# Side-chain replacements in a minibinder against an ABM domain protein

The target was an ABM domain-containing protein from Micromonospora, and the sequence used may represent one domain of it. Its binding site lay mainly on a helical stretch near the C-terminus, bordered by a strand.

Target sequence: MSVITLTQFTIEPGVAGALRTRHTELVAAIRSATPGLVEARLGSVDEQTWVGIWRWDCAEHLQAARRIAPDLPETAAAFSLARAITADDVAVVDEH

Starting binder, 69 residues: SLEALAQKFMRRLFEESKNKKELKKKFEEYFEEYVEEVKKEEGLSEEEIEELKKALKEQYDIWSVFLPD

Backbone model:
């Protein structure tokens, strides 16, 4: 059963370009380090509220990635742009 | 580097914590002890001690995102 993580970044509007770049670099670093990241999207709710939408093929791979992600310099680089970050896990119960 | 030392501390605490509450408690409990340990081992100046403390707090904010409430 796949799992989606939602990571919400609250940013000053002027850093959106940097967030897009650093999110791309973070996705690449995660994929190089650990398996199971099926897709990663970065969406915008408004100028200040951006959401990384990542789908993992299983919970075990997500958990393994969480053990290493905090150490990656790409994590700090992306997270440093935000005034606030929240994260939620969403189990995928239906997919069409 | 001082960031690497802060990451080492946070990894140790992260591995011992099941949630954000435990991580916070351990961070507050062991923060000063670790600062003193690094000061002695690396011979840190007062400026470097303040830089280490700042790095520890910044790393805490990152690592806490990856534990459940």
């Amino acid at each position: 059963m796949s799992v989606i993580t939602l990571t919400q970044f609250t940013i000053e509007p002027g850093v959106a370009g940097a967030l897009r770049t650093r999110h791309t670099e973070l996705v690449a670093a995660i994929r190089s380090a650990t398996p199971g990241l099926v897709e990663a999207r970065l969406g915008s709710v408004d100028e200040q509220t951006w959401v990384g939408i990542w789908r993992w093929d299983c919970a075990e791979h997500l958990q393994a990635a969480r053990r290493i992600a905090p150490d990656l310099p790409e994590t700090a680089a992306a997270f440093s742009l935000a005034r606030a970050i929240t994260a939620d896990d969403v189990a995928v119960v239906d997919e069409h | 580097s001082l960031e690497a030392l802060a990451q080492k501390f946070m990894r140790r605490l992260f591995e011992e914590s099941k949630n954000k509450k435990e991580l916070k408690k351990k961070f507050e409990e062991y923060f000063e002890e670790y600062v003193e340990e690094v000061k002695k081992e690396e011979g840190l100046s007062e400026e470097e001690i303040e830089e280490l403390k700042k790095a520890l707090k910044e790393q805490y904010d990152i690592w806490s995102v990856f534990l459940p409430d």

All structures and binding outcomes described here were predicted by computer, not measured.

The binder faced the site with its first and third helices. From helix 1, Arg11 and Phe14 reached the target's Asp71 and Arg67. From helix 3, Ile62, Trp63, Val65 and Phe66 covered a surface that included the target's Pro70, Ala76, Phe79 and Ile85. Each step made several replacements in the best binder so far, called the parent.

## 1. Binder positions 35, 61 and 66

Val35 was changed to Ile, Asp61 to Thr and Phe66 to Tyr. The first two had no lasting contact with the target, whereas Phe66 lay against its Arg66, Ala69, Pro70, Thr75 and Phe79.

The predicted hold on the target loosened, and the parent was kept. Tyr66 had the same neighbours as phenylalanine, and the other two positions stayed clear of the target. A hydroxyl is costly to bury without a hydrogen-bonding partner, so tyrosine may have suited this largely nonpolar patch poorly.

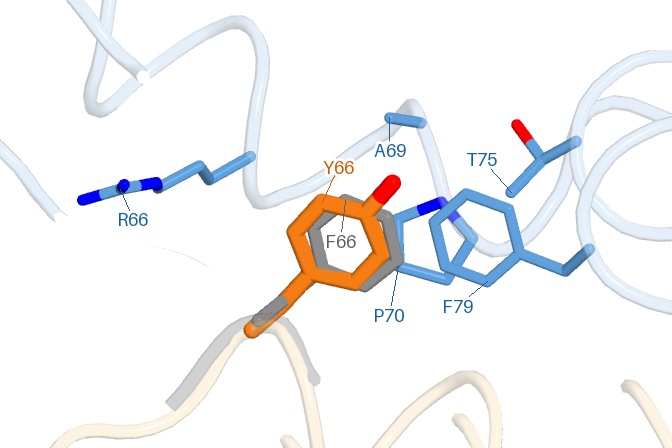
Phe66 to Tyr beside the target's Arg66, Ala69, Pro70, Thr75 and Phe79, with the old side chain gray, the new one orange and target residues blue. Throughout, dashed lines are the polar contacts of just the one model drawn; the description keeps to bonds found in a majority of the models.

## 2. Binder positions 7, 15 and 35

The replacements were Gln7 to Arg, Glu15 to Lys and Val35 to Ile. Only Gln7 reached the target, brushing its Pro70 and Asp71.

The model indicated a probable gain in affinity, and this variant became the parent. Arg7 rested against the target's Asp71 and formed a salt bridge with it, while Lys15 and Ile35 made no stable contact. Binder Phe14 gained contact with the target's Pro70, and binder Arg11 lost a hydrogen bond to the backbone of target Arg67. The new charge pair was a plausible cause, though it was not tested alone.

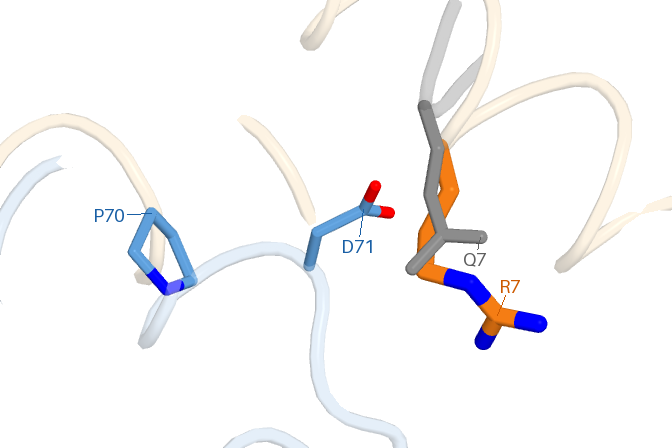
Gln7 to Arg, with the target's Pro70 and Asp71.

## 3. Binder positions 7, 59 and 63

Arg7 was changed to Ile, Gln59 to Val and Trp63 to Leu. Arg7 had paired with the target's Asp71, and Gln59 had grazed its Pro70 and Ala76. Trp63 had lain against both Pro70 and Asp71, donating a hydrogen bond to the proline's backbone.

With these replacements, binding was expected to be far poorer, and the parent stood. No reliable bound arrangement emerged. Isoleucine cannot form a salt bridge, and leucine lacks tryptophan's broad ring and NH group, so either loss could have contributed.

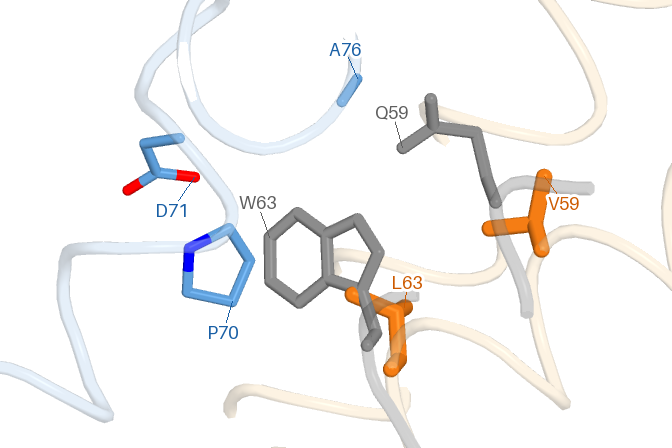
Trp63 to Leu and Gln59 to Val, with the target's Pro70, Asp71 and Ala76.

## 4. Binder positions 3, 7 and 66

This step combined Glu3 to Lys, Arg7 to Gly and Phe66 to Gly. Glu3 had skimmed the target's Ala76, Arg7 had engaged its Asp71, and Phe66 had occupied the patch between its Pro70 and Phe79.

The variant was predicted to be a much worse binder and was discarded. The model could not place it with confidence. Glycine removes the side chain and tends to destabilize helices, so both the interface and the fold may have suffered.

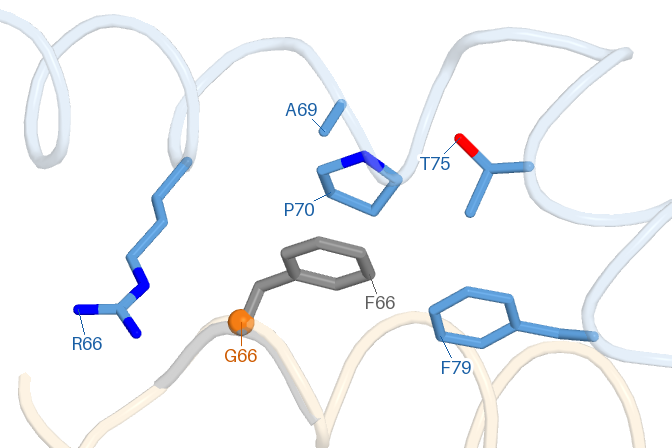
Phe66 to Gly, laid onto the parent's pose, with the target's Arg66, Ala69, Pro70, Thr75 and Phe79.

## 5. Binder positions 3 and 66

Glu3, in faint contact with the target's Ala76, was changed to Gly. Phe66, in the patch beside the target's Phe79, was changed to Tyr.

The computed effect was a far looser hold, so neither replacement was kept. The binder's position on the target became uncertain. Tyrosine had allowed a defined complex in step 1, so a weakening of helix 1 by glycine may have added to the penalty.

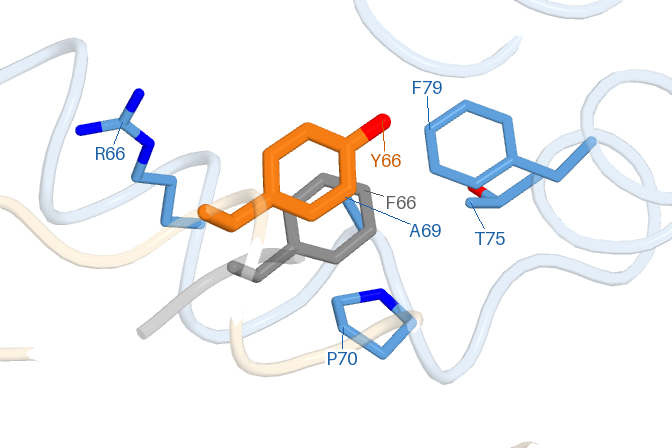
Phe66 to Tyr, with the target's Arg66, Ala69, Pro70, Thr75 and Phe79.

## 6. Binder positions 32, 63 and 66

The replacements were Glu32 to Asp, Trp63 to Phe and Phe66 to Tyr. Glu32 lay away from the interface, while the two aromatic residues shared the target's Pro70, to whose backbone Trp63 was hydrogen-bonded.

The prediction pointed to a large loss in affinity, and the parent remained. Phe63 still touched the target's Pro70 but lost the hydrogen bond and the contact with Asp71. Tyr66 retained the earlier contacts. Binder Arg11 and Ile62 gained packing against the target's Asp71 and Pro70, respectively. An aromatic ring alone seemed insufficient at position 63, although Tyr66 clouded that inference.

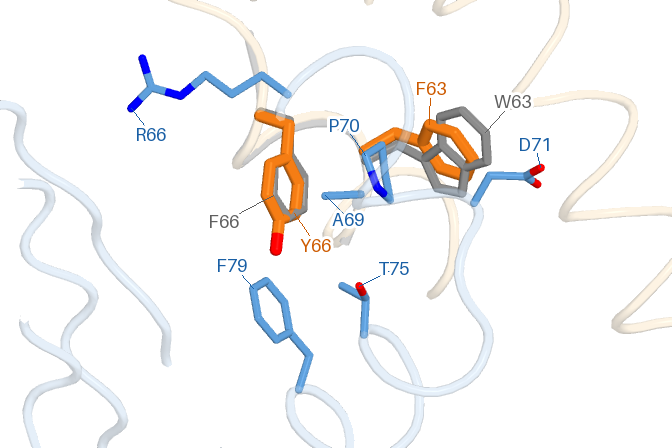
Phe66 to Tyr and Trp63 to Phe, with the target's Arg66, Ala69, Pro70, Asp71, Thr75 and Phe79.

## 7. Binder positions 3, 11 and 66

Glu3 was changed to Gln, Arg11 to Met and Phe66 to Asn. Glu3 had lightly met the target's Ala76, Arg11 had formed a salt bridge with its Asp71, and Phe66 had covered the nonpolar patch.

Binding was likely to be much poorer, according to the model, and the variant was dropped. It had no dependable docking position. Methionine cannot pair with a carboxylate and asparagine is small and polar, so two parts of the site probably lost suitable partners.

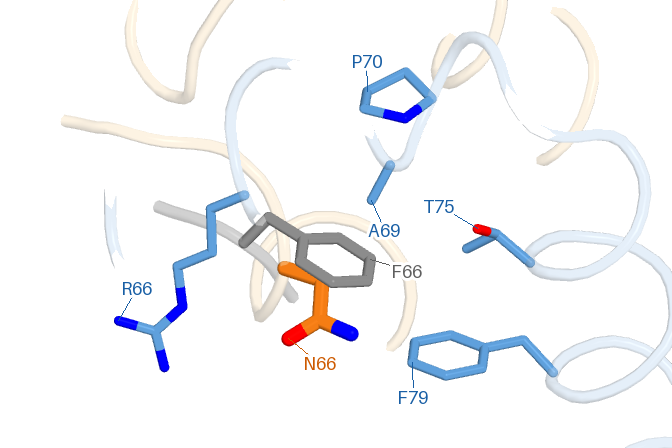
Phe66 to Asn, with the target's Arg66, Ala69, Pro70, Thr75 and Phe79.

## 8. Binder positions 62 and 66

Here Ile62 to Phe accompanied Phe66 to Tyr. Ile62 had rested on the target's Ala76 and Phe79, sharing the latter with Phe66.

The computed verdict was a far worse binder, leaving the parent in place. Phe62 extended its contacts to the target's Pro70 and Thr75, and Tyr66 kept the existing ones. Binder Lys15 gained a salt bridge to the target's Asp71, but binder Trp63 no longer packed against that residue. Two enlarged side chains may have crowded the patch, so that wider contact did not mean a better fit.

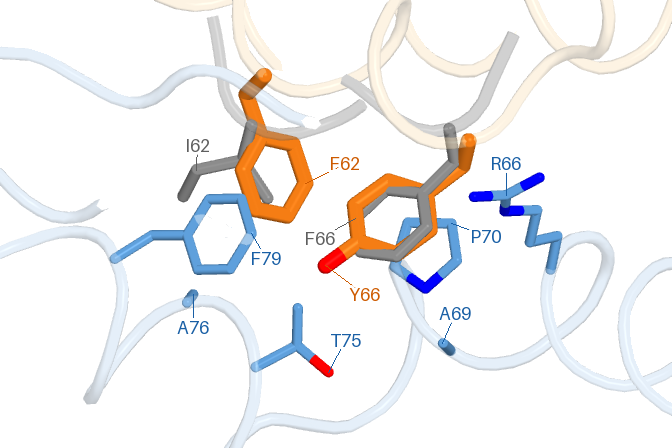
Phe66 to Tyr and Ile62 to Phe, with the target's Arg66, Ala69, Pro70, Thr75, Ala76 and Phe79.

## 9. Binder positions 17 and 61

Ser17, in a loop, was changed to Ala, and Asp61, in helix 3, to Thr. Neither had been in sustained contact with the target.

The modelled hold tightened, and this variant became the parent. Neither new residue engaged the target, so the contacts did not explain the gain. Thr61 and Ile35 had now each appeared in an improved design, which made Tyr66 the likeliest liability in step 1.

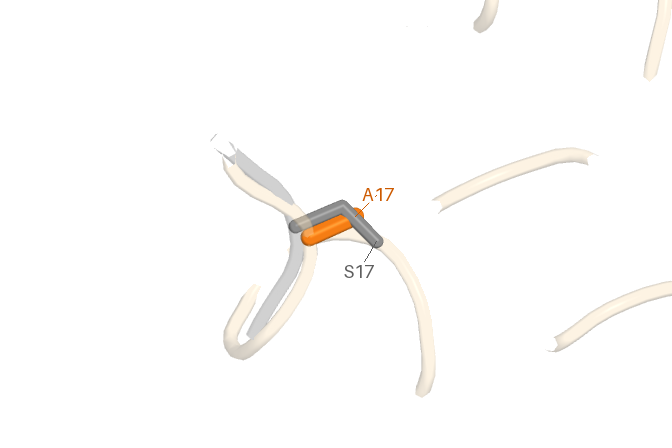
Ser17 to Ala, with no target residue near enough to be drawn.

## 10. Binder positions 3, 14 and 62

The replacements were Glu3 to Ile, Phe14 to Met and Ile62 to Thr. Glu3 had grazed the target's Pro73 and Ala76, and Ile62 had covered its Ala76 and Phe79. Phe14 had lain against the target's Arg67 and Pro70, with its own backbone hydrogen-bonded to that arginine.

A steep fall in affinity was predicted, and the parent was retained. No trustworthy complex was obtained. Methionine lacks a flat ring and threonine is smaller and more polar than isoleucine, so packing may have weakened on both helices.

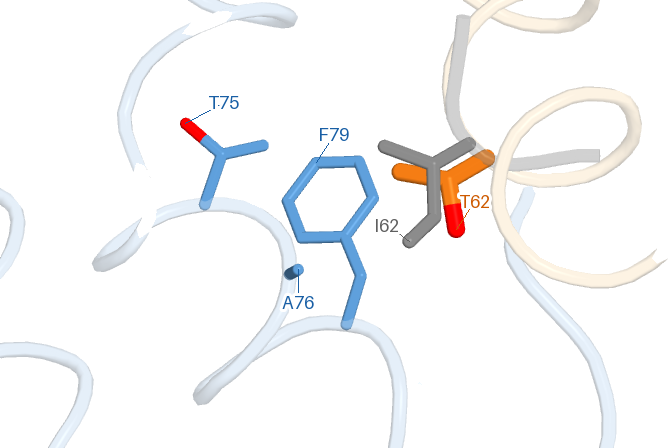
Ile62 to Thr, laid onto the parent's pose, with the target's Thr75, Ala76 and Phe79.

## 11. Binder positions 11, 14 and 67

Arg11 was changed to Gln, Phe14 to Arg and Leu67 to Lys. Arg11 had paired with the target's Asp71. Phe14 had rested on the target's Pro70 and Arg67, and Leu67 had just reached that arginine.

Once these changes were made, predicted binding was far poorer, and none was carried forward. The model found no convincing placement. A salt bridge had been removed, and the two new positive charges may have been repelled by the target's Arg67.

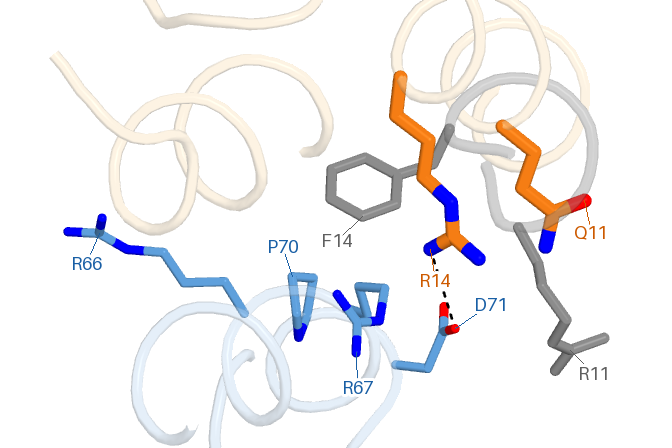
Phe14 to Arg and Arg11 to Gln, with the target's Arg66, Arg67, Pro70 and Asp71.

## 12. Binder positions 11, 14 and 59

This step combined Arg11 to His, Phe14 to Gln and Gln59 to Tyr. Arg11 had engaged the target's Asp71 and Phe14 its Arg67 and Pro70, while Gln59 had brushed its Pro70 and Ala76.

The result was probably a much worse binder, by prediction, and the parent was unchanged. His11 touched the target's Asp71 with a hydrogen bond in place of the salt bridge. Gln14 only skimmed the target's Arg66 and Arg67, and Tyr59 made no lasting contact.

Binder Arg7 lost its packing on the target's Asp71, and binder Trp63 its hydrogen bond. Binder Ile62 gained contact with the target's Pro70, and the backbone of Phe66 bonded to the target's Arg66. These gains apparently could not make up for the lost charge pair and ring.

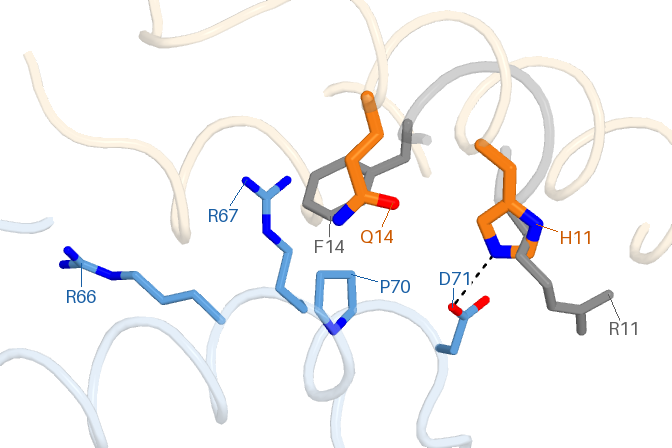
Phe14 to Gln and Arg11 to His, with the target's Arg66, Arg67, Pro70 and Asp71.

## 13. Binder positions 7, 11 and 14

Arg7 was changed to Met, Arg11 to Lys and Phe14 to Thr. Arg7 had lain against the target's Asp71 and Pro73, Arg11 had paired with Asp71, and Phe14 had covered its Arg67 and Pro70.

The expected hold became far looser, and the variant was set aside. Its bound position was unresolved. Lysine preserved one positive charge, but helix 1 had lost the other along with its aromatic contact, probably leaving too little to anchor it.

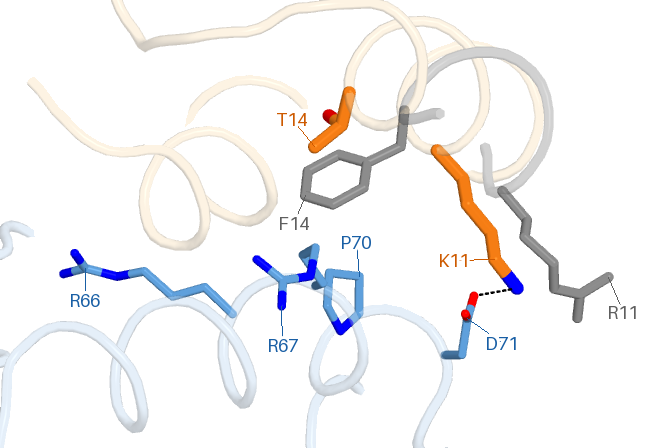
Phe14 to Thr and Arg11 to Lys, with the target's Arg66, Arg67, Pro70 and Asp71.

## 14. Binder positions 11 and 66

Arg11, a salt-bridge partner of the target's Asp71, was changed to His. Phe66, seated between the target's Pro70 and Phe79, was changed to Gln.

The calculation suggested a large loss in affinity, so the parent was kept. No well-defined complex resulted. Histidine is mostly uncharged at neutral pH, but it had allowed a defined complex in step 12, hinting that the polar glutamine in the nonpolar patch added to the damage.

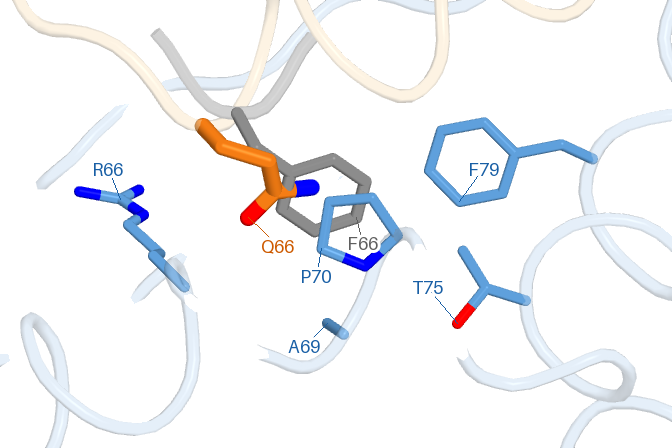
Phe66 to Gln, with the target's Arg66, Ala69, Pro70, Thr75 and Phe79.

## 15. Binder positions 11, 14 and 66

The replacements were Arg11 to Lys, Phe14 to Gln and Phe66 to Leu. Arg11 had paired with the target's Asp71, and both phenylalanines had touched its Pro70 as well as neighbouring residues.

Binding was predicted to be much poorer, and the parent stood. The variant could not be docked reliably. Removing both rings probably left the site poorly covered, although this combination could not show whether lysine or leucine alone would be tolerated.

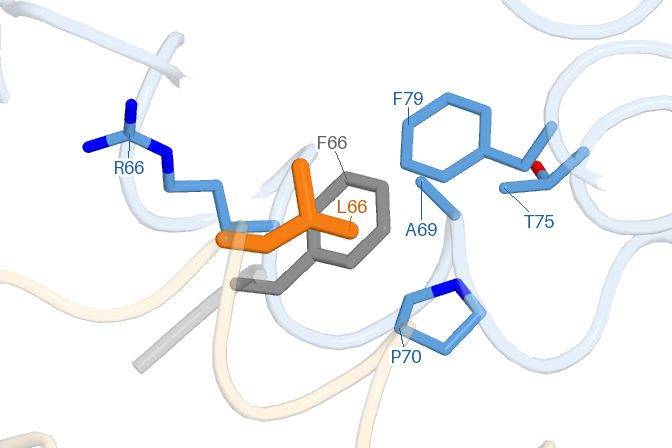
Phe66 to Leu, with the target's Arg66, Ala69, Pro70, Thr75 and Phe79.

## 16. Binder positions 4, 32 and 58

Ala4 was changed to Glu, Glu32 to Asp and Glu58 to Leu. None of the old residues had a persistent contact with the target.

The model marked this as a probably better binder, and it became the parent. Leu58 rested against the target's Ser80, while Glu4 and Asp32 stayed off the interface. Leucine may have extended the nonpolar face of helix 3, though its contribution was not isolated.

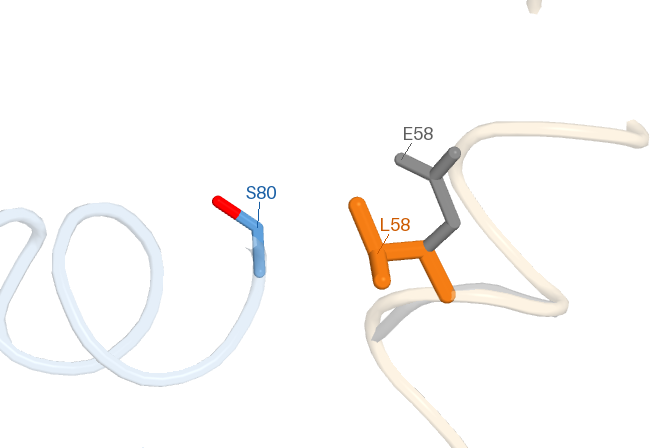
Glu58 to Leu, with the target's Ser80.

## 17. Binder positions 18, 46 and 66

This step combined Lys18 to Ser, Glu46 to Lys and Phe66 to Tyr. Only Phe66 had been in steady contact with the target, at the patch between its Pro70 and Phe79.

The predicted hold was looser, and the replacements were not kept. Tyr66 preserved the earlier contacts, and Ser18 and Lys46 added none. Binder Ile62 gained the target's Pro70, while binder Val65 lost its Ile85. Accommodating the hydroxyl may have shifted helix 3.

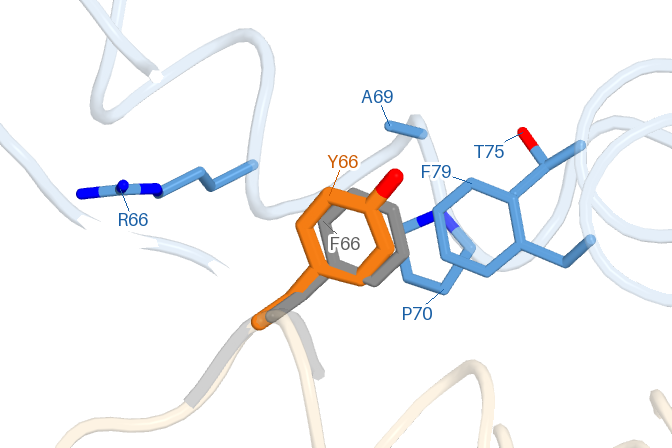
Phe66 to Tyr, with the target's Arg66, Ala69, Pro70, Thr75 and Phe79.

## 18. Binder positions 63 and 66

Trp63 was changed to His and Phe66 to Tyr. Trp63 had covered the target's Pro70 and Asp71 and bonded to the proline's backbone, and Phe66 had filled the adjoining patch.

Affinity was computed to fall sharply, and the parent was retained. His63 touched only the target's Pro70, without the hydrogen bond, and Tyr66 lost the target's Thr75. Binder Arg11, Leu58 and Ile62 gained packing, but Arg7 lost the target's Pro73, Val65 lost its Ile85, and Phe14 lost the backbone hydrogen bond. Histidine's smaller ring probably could not match tryptophan's reach, compounding any cost of tyrosine.

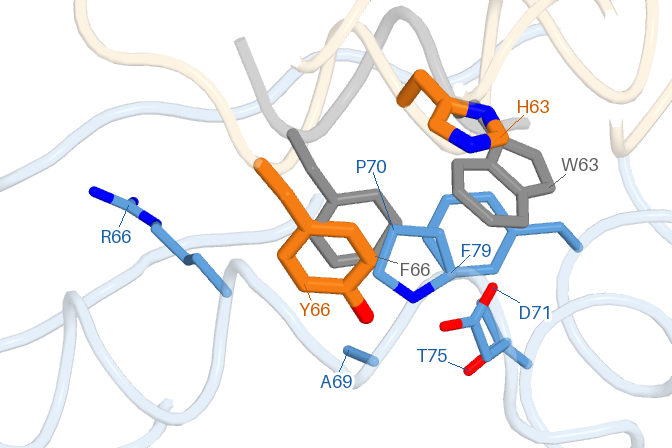
Phe66 to Tyr and Trp63 to His, with the target's Arg66, Ala69, Pro70, Asp71, Thr75 and Phe79.

## The resulting design

The best design was that of step 16. It carried Gln7 to Arg, Glu15 to Lys and Val35 to Ile from step 2, Ser17 to Ala and Asp61 to Thr from step 9, and Ala4 to Glu, Glu32 to Asp and Glu58 to Leu. It was predicted to bind far better than the starting design, with a confidently modelled interface.

Final binder: SLEELARKFMRRLFKEAKNKKELKKKFEEYFDEYIEEVKKEEGLSEEEIEELKKALKLQYTIWSVFLPD

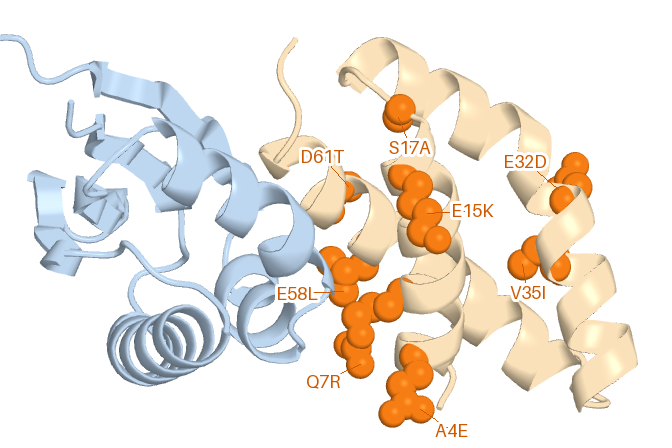
The final complex, with the target pale blue, the binder pale orange and side chains that differ from the start as orange spheres.

## What the target wanted from a binder

On binder helix 1, the predictions favored arginines at positions 7 and 11, both paired with the target's Asp71, and phenylalanine at 14 against its Arg67 and Pro70.

On helix 3, they favored tryptophan at 63, which combined broad packing with a hydrogen bond to the backbone of target Pro70, and phenylalanine at 66 in the patch beside target Phe79. Aliphatic residues completed this face, with Leu58 on the target's Ser80, Ile62 on its Ala76 and Phe79, and Val65, which was never varied, on its Phe79 and Ile85.

The predictions disfavored variants that gave up either arginine, removed the ring at 14, put a smaller side chain at 63, or made position 62 bulkier or more polar. Every variant that replaced Phe66 fared worse, even with tyrosine. Because replacements always came in groups, these preferences were inferences from recurring patterns, best supported where a position had been varied repeatedly.